# Antibody Fv design against an excisionase family DNA binding protein

The site posed a problem of mixed chemistry: a largely helical surface where arginines and a glutamate lay among threonines, a tyrosine and aliphatic side chains. A binder had to accommodate charge, hydrogen bonding and nonpolar contact within one patch. The target was an excisionase family DNA binding protein from Streptomycetaceae, possibly a single domain of it.

Target sequence: MSVMSHHGAEAAAPVLYRVTEATTVLRLSRTVIYELIRAGRLRTVTEGRTRLVPASAIADYVALLEREAGAGR

Starting Fv: VH: EVQLVESGGGLVQPGGSLRLSCAASGFTISNSDMHWVRQAPGKGLEWVASIDVENGQTSYADSVKGRFTISADTSKNTAYLQMNSLRAEDTAVYYCARDEFTDYDGDIIVILMAYWGQGTLVTVSS VL: DIQMTQSPSSLSASVGDRVTITCRASQSVLSIVAWYQQKPGKAPKLLIYSASRLQSGVPSRFSGSRSGTDFTLTISSLQPEDFATYYCQQAFNGNTFGQGTKVEIK

Backbone model:
């Protein structure tokens, strides 16, 4: 299978990502991911002691960036 | 108690190769972002490469892409910089550095390059 | 590539002076900026992370601030041991250091 950037995640895309997986999906460093979480720009949920990033939070973050890029034009 | 010790520097001819090591003690590198930063004589700091040791994701400065490879071996608690096709402008002291992360419910602390090694000198000269 | 334009390149000041060093990012880097001190022959030492957070063990005379893409390191009362070169660094996209500011004490 040829994996493109839009398919860099597993073929059966997860609904929840660990932070370390979110770095790969978003192509952002761990520092940036955590700063986005701290700033409220990337939403997370908790299962037990594990911080997880919902797939919907990633989509919402991308939509946020698209709005900001449009607004800055 | 946290220590980073670089080694592997030396004199090399243009076009040559070297592998630098960054041995860590006092912490395990498996949860770490590790970096290489260099400083040419009399010049400022220049970031070279980074690795998220946990997931293997790497990034490089444009000046070294395709020539340098950062890697890590968690069994030896050591990060590496493989430097190929060396040029005179690669002459520098090479430092390794480590981020520190804390993620405790509601509290996230990210400390960029909290720890640095002493550096190892690479001289590229004919 | 995000540029970090640091100013001044060097300065001279007396013990007790207030010293201010600035960095301007060429685009938004959020608050993902650190400041380092480096003395001759030594590795850099972290002073400030996340634009304004003081590293453990760093004297409180050091502080950092952000206004948009402008970042400032302030030494409220310069001490003899503060003779060094200072660098800013962004880590939002890749890593970029400013060119450094050499602080000389008269």
């Amino acid at each position: 299978m040829s994996v493109m950037s839009h398919h860099g995640a597993e073929a059966a895309a997860p609904v929840l990502y660990r932070v370390t997986e979110a770095t790969t999906v978003l192509r952002l460093s761990r520092t940036v991911i955590y700063e986005l979480i701290r700033a409220g720009r990337l939403r997370t949920v908790t299962e037990g002691r594990t911080r997880l990033v919902p797939a919907s939070a990633i989509a919402d973050y991308v939509a946020l960036l698209e709005r900001e890029a449009g607004a800055g034009r | 108690e946290v220590q980073l010790v670089e080694s592997g520097g030396g004199l090399v001819q243009p076009g040559g190769s070297l592998r630098l090591s960054c041995a860590a003690s006092g912490f395990t590198i498996s949860n770490s972002d590790m970096h290489w930063v260099r400083q040419a004589p009399g010049k400022g700091l220049e970031w070279v490469a980074s690795i998220d040791v946990e997931n293997g994701q790497t990034s490089y400065a444009d000046s070294v892409k395709g020539r340098f490879t950062i890697s890590a071996d968690t069994s030896k608690n050591t990060a590496y910089l493989q430097m190929n096709s060396l040029r005179a402008e690669d002459t520098a002291v090479y430092y390794c550095a480590r981020d520190e992360f804390t993620d405790y419910d509601g509290d996230i602390i990210v400390i960029l390059m909290a720890y640095w090694g002493q550096g190892t000198l690479v001289t590229v000269s004919s | 590539d995000i540029q970090m334009t640091q100013s001044p390149s060097s300065l001279s000041a007396s013990v007790g002076d207030r010293v201010t060093i600035t960095c301007r990012a060429s685009q938004s880097v959020l608050s993902i900026v650190a400041w380092y001190q480096q003395k001759p022959g030594k590795a850099p030492k972290l002073l400030i992370y996340s634009a304004s957070r003081l590293q453990s063990g760093v004297p409180s005379r050091f502080s950092g601030s952000r206004s948009g893409t402008d970042f400032t390191l302030t030494i409220s009362s310069l001490q003899p041991e503060d003779f060094a070169t200072y660098y800013c660094q962004q880590a939002f996209n890749g890593n970029t250091f400013g060119q450094g500011t050499k602080v000389e004490i008269k």

All structures and binding outcomes here were computed, and none was measured experimentally. H: and L: mark the binder's heavy and light chains, numbered sequentially rather than by an antibody scheme; unprefixed residues belong to the target. Each candidate was built on the running best, initially the starting Fv.

## 1. H:Glu54 to Thr and L:Ile32 to Gln

H:Glu54, in CDR-H2, lay against Thr20 and formed a salt bridge with Arg30. L:Ile32, in CDR-L1, contacted Val32 and Glu35. The pair was predicted to hurt binding and was dropped.

H:Thr54 kept Thr20 but offered Arg30 only a hydrogen bond. L:Gln32 hydrogen-bonded to Glu35 and left Val32. Despite added light-chain contacts nearby, losing a charge pair and a nonpolar contact probably cost more.

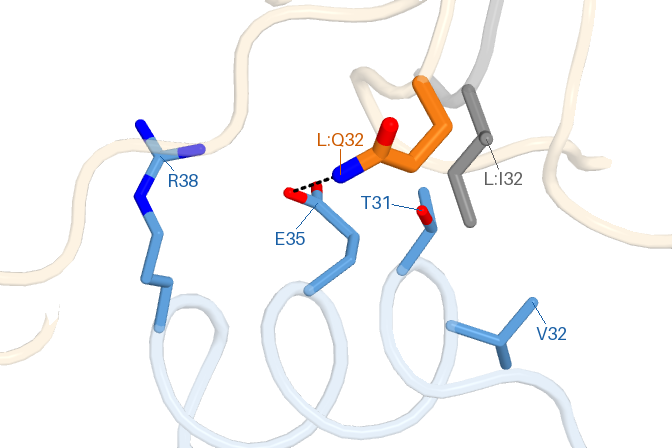
L:Ile32 to Gln near target Thr31, Val32, Glu35 and Arg38, with the old side chain gray, the new one orange and target residues blue. Only one of the repeated predictions is pictured each time, with dashes for its possible hydrogen bonds; only those that persist from model to model count as bonds in the text.

## 2. H:Asn55 to Gln and H:Asp103 to Trp

H:Asn55, in CDR-H2, hydrogen-bonded to Thr20 and Thr23. H:Asp103, in CDR-H3, touched Tyr34 and paired with Arg51. Predicted binding was far looser than for the running best.

No reliable placement emerged. A longer amide may have misaligned the hydrogen bonds, and tryptophan could not replace the charge.

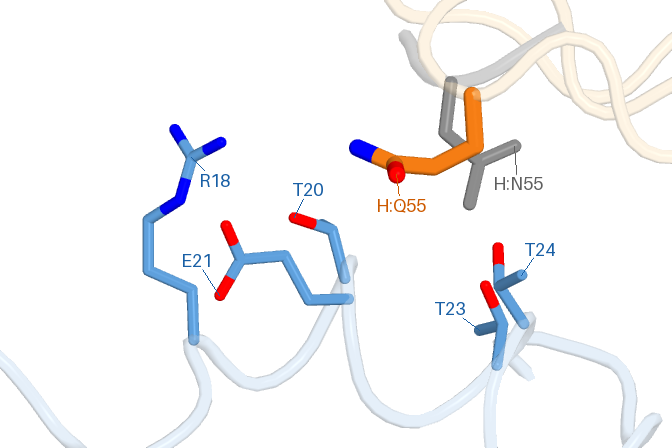
H:Asn55 to Gln near target Arg18, Thr20, Glu21, Thr23 and Thr24.

## 3. H:Thr102 to Asn and H:Ile109 to Ser

Neither CDR-H3 residue had a persistent target contact. The computed effect was favorable, and both changes entered the running best.

The new residues made no lasting contact either, so the interface did not explain the gain. An effect on loop shape was one possibility.

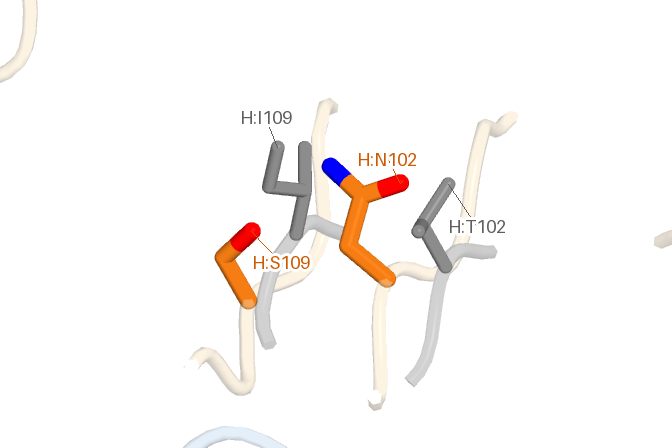
H:Thr102 to Asn and H:Ile109 to Ser, with no target residue close enough to draw.

## 4. H:Asp103 to Trp and H:Ser109 to Ile

H:Asp103 contacted Tyr34 and Arg51, while H:Ser109 had no regular partner. Set against the running best, this candidate was a much weaker predicted binder.

H:Trp103 made no stable contact, and H:Asp107 took over Arg51. H:Ile109 reached Arg38, but H:Ile108 lost Ile37 and Arg38. The loop appeared to have rearranged at the expense of its packing.

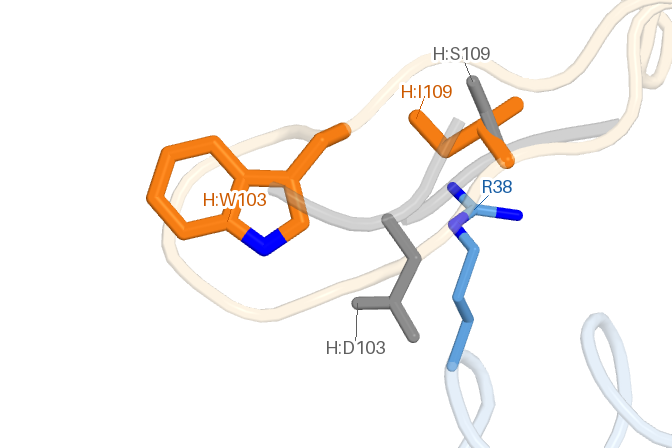
H:Asp103 to Trp and H:Ser109 to Ile near target Arg38, with the old binder laid onto the new pose.

## 5. L:Ser50 to Ile and L:Asn95 to His

L:Ser50, in CDR-L2, grazed Glu35, and L:Asn95, in CDR-L3, had no consistent contact. Modelled engagement with the target intensified, and both changes were kept.

L:Ile50 rested against Glu35, and H:Phe101 gained contact with Thr31. The larger side chain plausibly filled space beside the helix, although L:His95, still without a partner, could have helped indirectly.

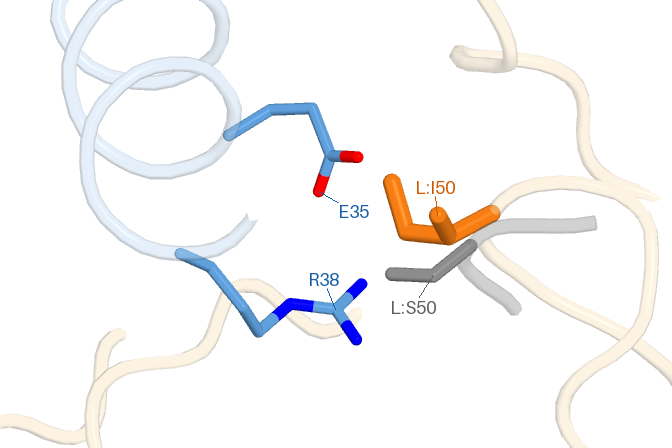
L:Ser50 to Ile near target Glu35 and Arg38.

## 6. H:Asp99 to Leu and L:Ile50 to Leu

H:Asp99, in CDR-H3, brushed Thr31, and L:Ile50 lay against Glu35. The pair was predicted to hurt binding badly.

H:Leu99 remained marginal at Thr31, and L:Leu50 only skimmed Glu35 and Arg38. Leucine's different branching may have fitted less well, or the aspartate may have supported its loop.

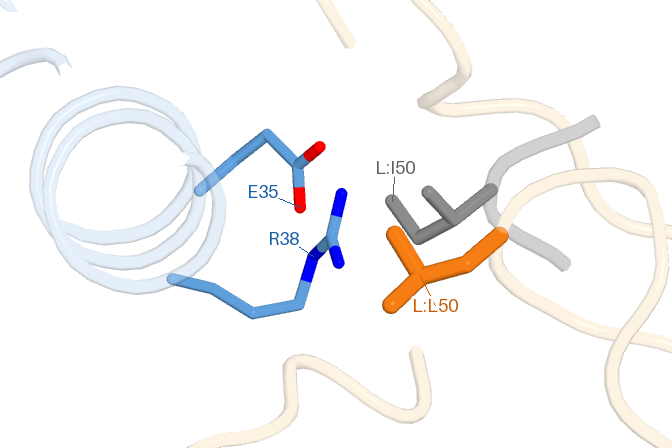
L:Ile50 to Leu near target Glu35 and Arg38.

## 7. H:Asp33 to Gln and H:Ile108 to Val

H:Asp33, in CDR-H1, lightly touched Arg30 and Thr31. H:Ile108, in CDR-H3, contacted Tyr34, Ile37, Arg38 and Arg51. The candidate was predicted to bind more tightly and became the running best.

H:Gln33 hydrogen-bonded to Thr31, probably thanks to its longer reach. H:Val108 kept Tyr34 and Ile37 but released both arginines, while H:Val110 lost Tyr34 and L:Ile50 lost Glu35. The new bond may have outweighed the reduced packing, but neither change was tested alone.

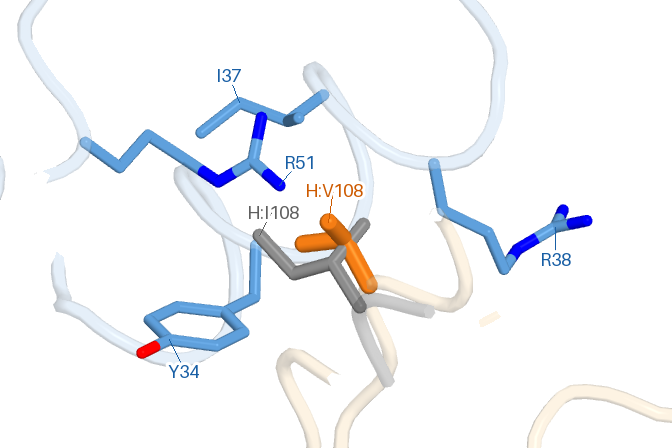
H:Ile108 to Val near target Tyr34, Ile37, Arg38 and Arg51.

## 8. H:Ser32 to Arg and H:Asp103 to Tyr

H:Ser32, in CDR-H1, sat at the edge of Arg30, and H:Asp103 paired with Arg51. The predicted effect was unfavorable.

Both replacements made only glancing contact with those arginines. Extra packing by H:Val108 and H:Val110 apparently could not offset a lost salt bridge and a positive charge near Arg30.

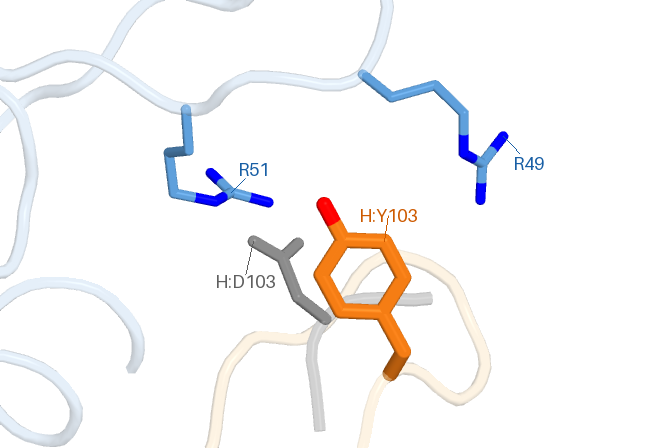
H:Asp103 to Tyr near target Arg49 and Arg51.

## 9. H:Asp103 to Glu and L:Ile32 to His

H:Asp103 held Arg51, and L:Ile32 contacted Val32 and Glu35. Compared with the running best, this was a far weaker binder in the prediction.

H:Glu103 hydrogen-bonded to Tyr34 instead of pairing with Arg51, suggesting that length mattered as well as charge. L:His32 exchanged Val32 for Thr31, giving up a well-matched nonpolar contact.

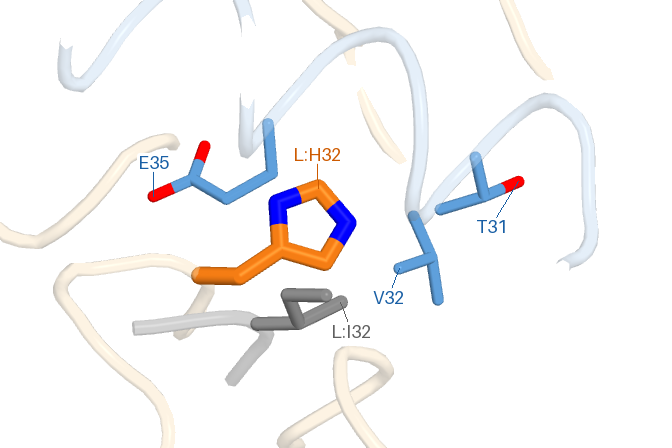
L:Ile32 to His near target Thr31, Val32 and Glu35.

## 10. H:Asp99 to Ile and H:Asn102 to Met

H:Asp99 and H:Asn102 made faint contact with Thr31 and Tyr34, respectively. Predicted engagement faded sharply.

Both new residues stayed peripheral, and L:Ile50 shifted from Arg38 to Glu35. These small differences did not account for so large a loss.

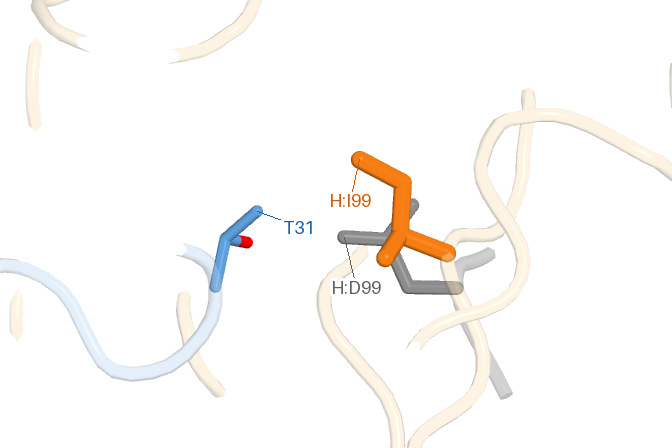
H:Asp99 to Ile near target Thr31.

## 11. H:Asn55 to His and L:Leu30 to Asp

H:Asn55 hydrogen-bonded to Thr23, and L:Leu30, in CDR-L1, skirted Glu35 and Leu36. The changes were predicted to harm binding severely.

The complex could not be placed with confidence. Histidine may have disrupted the hydrogen bond, and the new aspartate could have repelled Glu35.

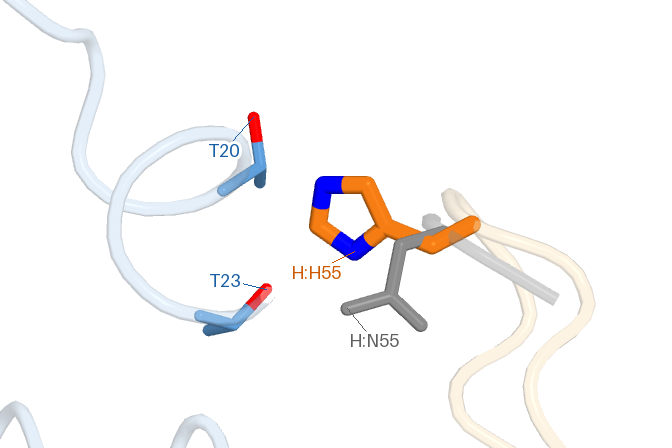
H:Asn55 to His near target Thr20 and Thr23, with the variant laid onto the earlier design's pose.

## 12. H:Asp52 to Thr and H:Ser109 to Arg

H:Asp52, in CDR-H2, formed a salt bridge with Arg30, while H:Ser109 grazed Tyr34 and Arg38. Computed binding was much looser than for the running best.

H:Thr52 only brushed Thr20 and Arg30, and H:Arg109 found no steady partner. H:Asn55 lost Thr23, though H:Gln57 bonded to Thr24. Removing an acid and adding a base probably suited this arginine-rich face poorly.

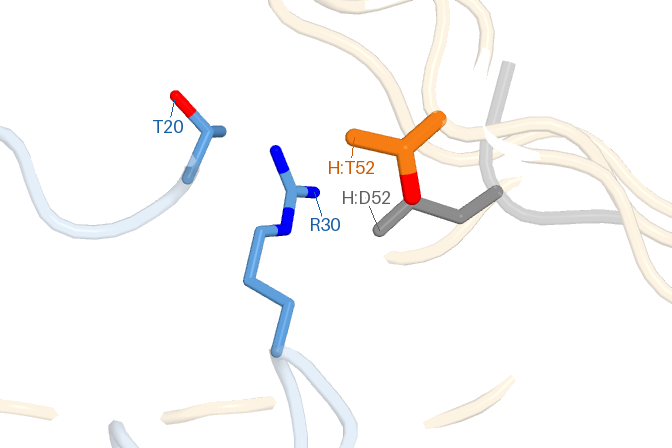
H:Asp52 to Thr near target Thr20 and Arg30.

## 13. H:Asp52 to Gly and H:Glu54 to Gly

Both acids paired with Arg30, and H:Glu54 also touched Thr20. The modelled effect was strongly unfavorable.

The binding pose was left uncertain. The glycines removed both of Arg30's salt bridges and may also have loosened CDR-H2.

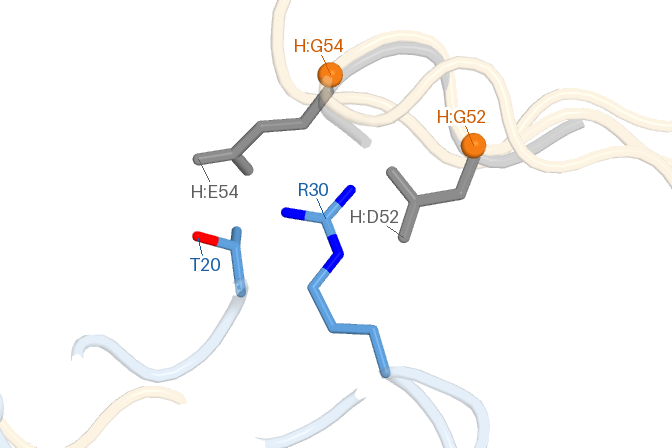
H:Asp52 to Gly and H:Glu54 to Gly near target Thr20 and Arg30, with the variant laid onto the earlier design's pose.

## 14. H:Asp99 to Leu and H:Phe101 to Asp

H:Asp99 skimmed Thr31, and H:Phe101, in CDR-H3, lay against Arg30 and Tyr34. This candidate was a much weaker predicted binder than the running best.

No dependable pose was found. Aspartate could not supply the ring's broad surface, though H:Leu99 may have shared the blame.

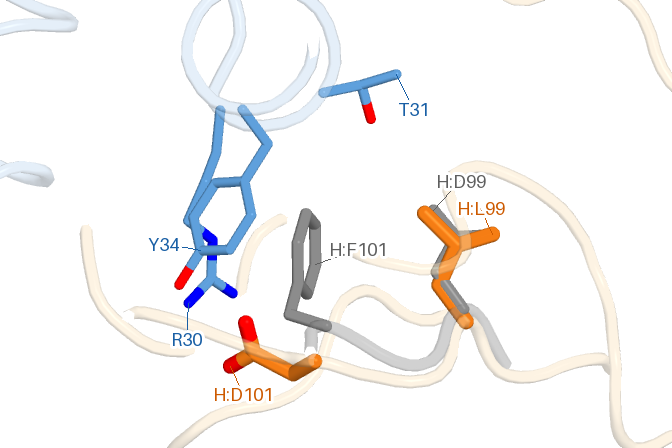
H:Phe101 to Asp and H:Asp99 to Leu near target Arg30, Thr31 and Tyr34, with the variant laid onto the earlier design's pose.

## 15. H:Asp99 to Tyr and L:Phe92 to Gly

H:Asp99 lightly touched Thr31, and L:Phe92, in CDR-L3, covered Val32. Engagement was predicted to fade.

H:Tyr99 added no firm contact, and L:Gly92 hardly reached Val32. H:Asn31 and H:Gln33 also lost their hydrogen bonds to Arg30 and Thr31. Both the uncovered valine and the lost bonds probably contributed.

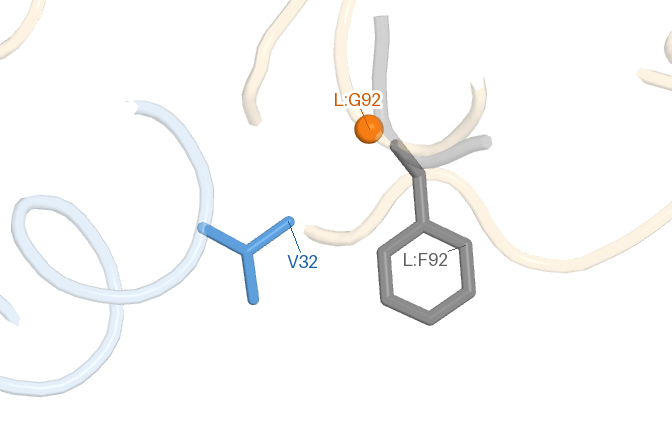
L:Phe92 to Gly near target Val32.

## 16. H:Phe101 to Gln and H:Asp103 to Ser

H:Phe101 contacted Arg30 and Tyr34, and H:Asp103 paired with Arg51. The pair was expected to hurt binding.

H:Gln101 kept both contacts and hydrogen-bonded to Arg30. H:Ser103 touched Tyr34 and made a backbone hydrogen bond with Arg51. Neutral hydrogen bonds seemed an incomplete substitute for a ring and a salt bridge.

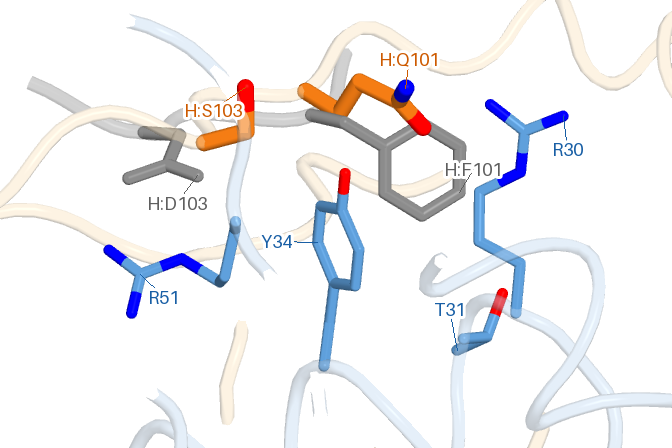
H:Phe101 to Gln and H:Asp103 to Ser near target Arg30, Thr31, Tyr34 and Arg51.

## 17. H:Asn31 to Tyr and L:Ile50 to Asp

H:Asn31, in CDR-H1, made a backbone hydrogen bond with Arg30, and L:Ile50 rested on Arg38. Predicted binding was looser than for the running best.

H:Tyr31 preserved the backbone bond. L:Asp50 gained a salt bridge with Arg38, and L:Arg53 no longer sat close to that arginine. However, the aspartate also lay near Glu35, where repulsion may have outweighed these gains.

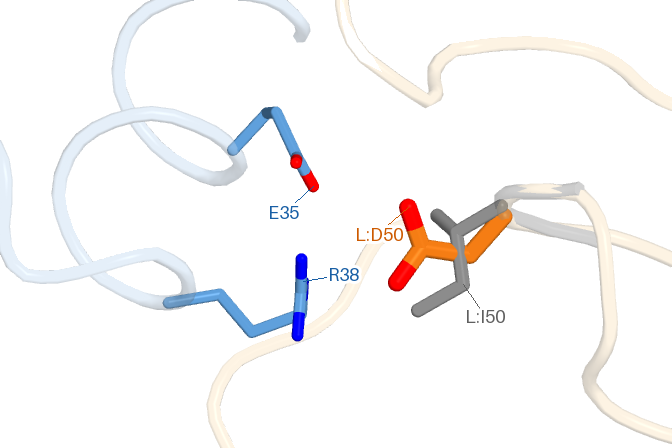
L:Ile50 to Asp near target Glu35 and Arg38.

## 18. H:Asn31 to Glu and H:Ser109 to Leu

H:Asn31 bonded to Arg30 through the backbone, and H:Ser109 brushed Tyr34 and Arg38. The changes had essentially no predicted effect and were not kept.

H:Glu31 retained the bond without forming a salt bridge. H:Leu109 settled against Arg38, and its neighboring valines gained contacts, yet the added packing brought no evident benefit.

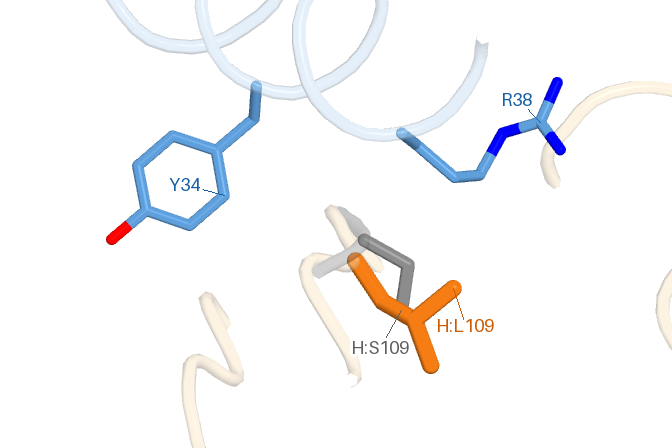
H:Ser109 to Leu near target Tyr34 and Arg38.

## The overall best design

Candidate 7 was the overall best, with a confidently modelled interface and far better predicted binding than the start. It carried H:Asp33 to Gln, H:Thr102 to Asn, H:Ile108 to Val, H:Ile109 to Ser, L:Ser50 to Ile and L:Asn95 to His.

Final Fv: VH: EVQLVESGGGLVQPGGSLRLSCAASGFTISNSQMHWVRQAPGKGLEWVASIDVENGQTSYADSVKGRFTISADTSKNTAYLQMNSLRAEDTAVYYCARDEFNDYDGDVSVILMAYWGQGTLVTVSS VL: DIQMTQSPSSLSASVGDRVTITCRASQSVLSIVAWYQQKPGKAPKLLIYIASRLQSGVPSRFSGSRSGTDFTLTISSLQPEDFATYYCQQAFNGHTFGQGTKVEIK

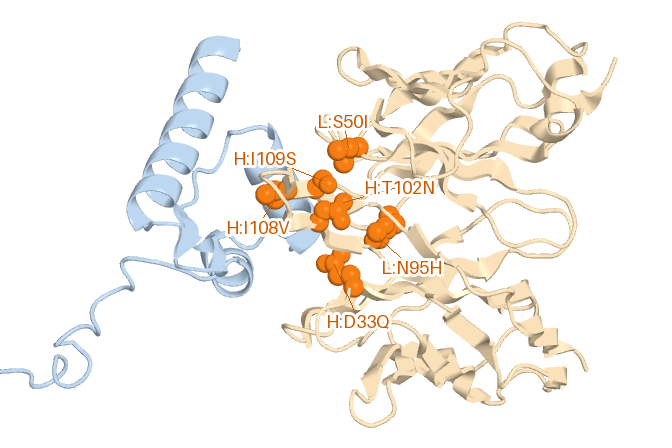
The final complex, with the target pale blue, the binder pale orange and side chains that differ from the start as orange spheres.

## What the predictions favored

Changes came in pairs, so individual preferences remained inferences. The predictions favored acids facing two target arginines: H:Asp52 and H:Glu54 at Arg30, and the short H:Asp103 at Arg51. Neutral amides suited the threonines, with H:Gln33 at Thr31 and H:Asn55 at Thr23.

Aromatic and branched nonpolar side chains carried the rest: H:Phe101 against Arg30 and Tyr34, H:Val108 against Tyr34 and Ile37, H:Val110 against Thr31, L:Ile32 and L:Phe92 around Val32, and L:Ile50 against Arg38. H:Asn31 appeared more permissive, since its backbone bond survived both replacements.

The predictions argued against removing the salt bridges, uncovering Val32, placing acids near Glu35 or adding arginines near the target's own. They also disfavored hydrophobic replacements for H:Asp99, despite its slight contact: every candidate that carried one fared worse.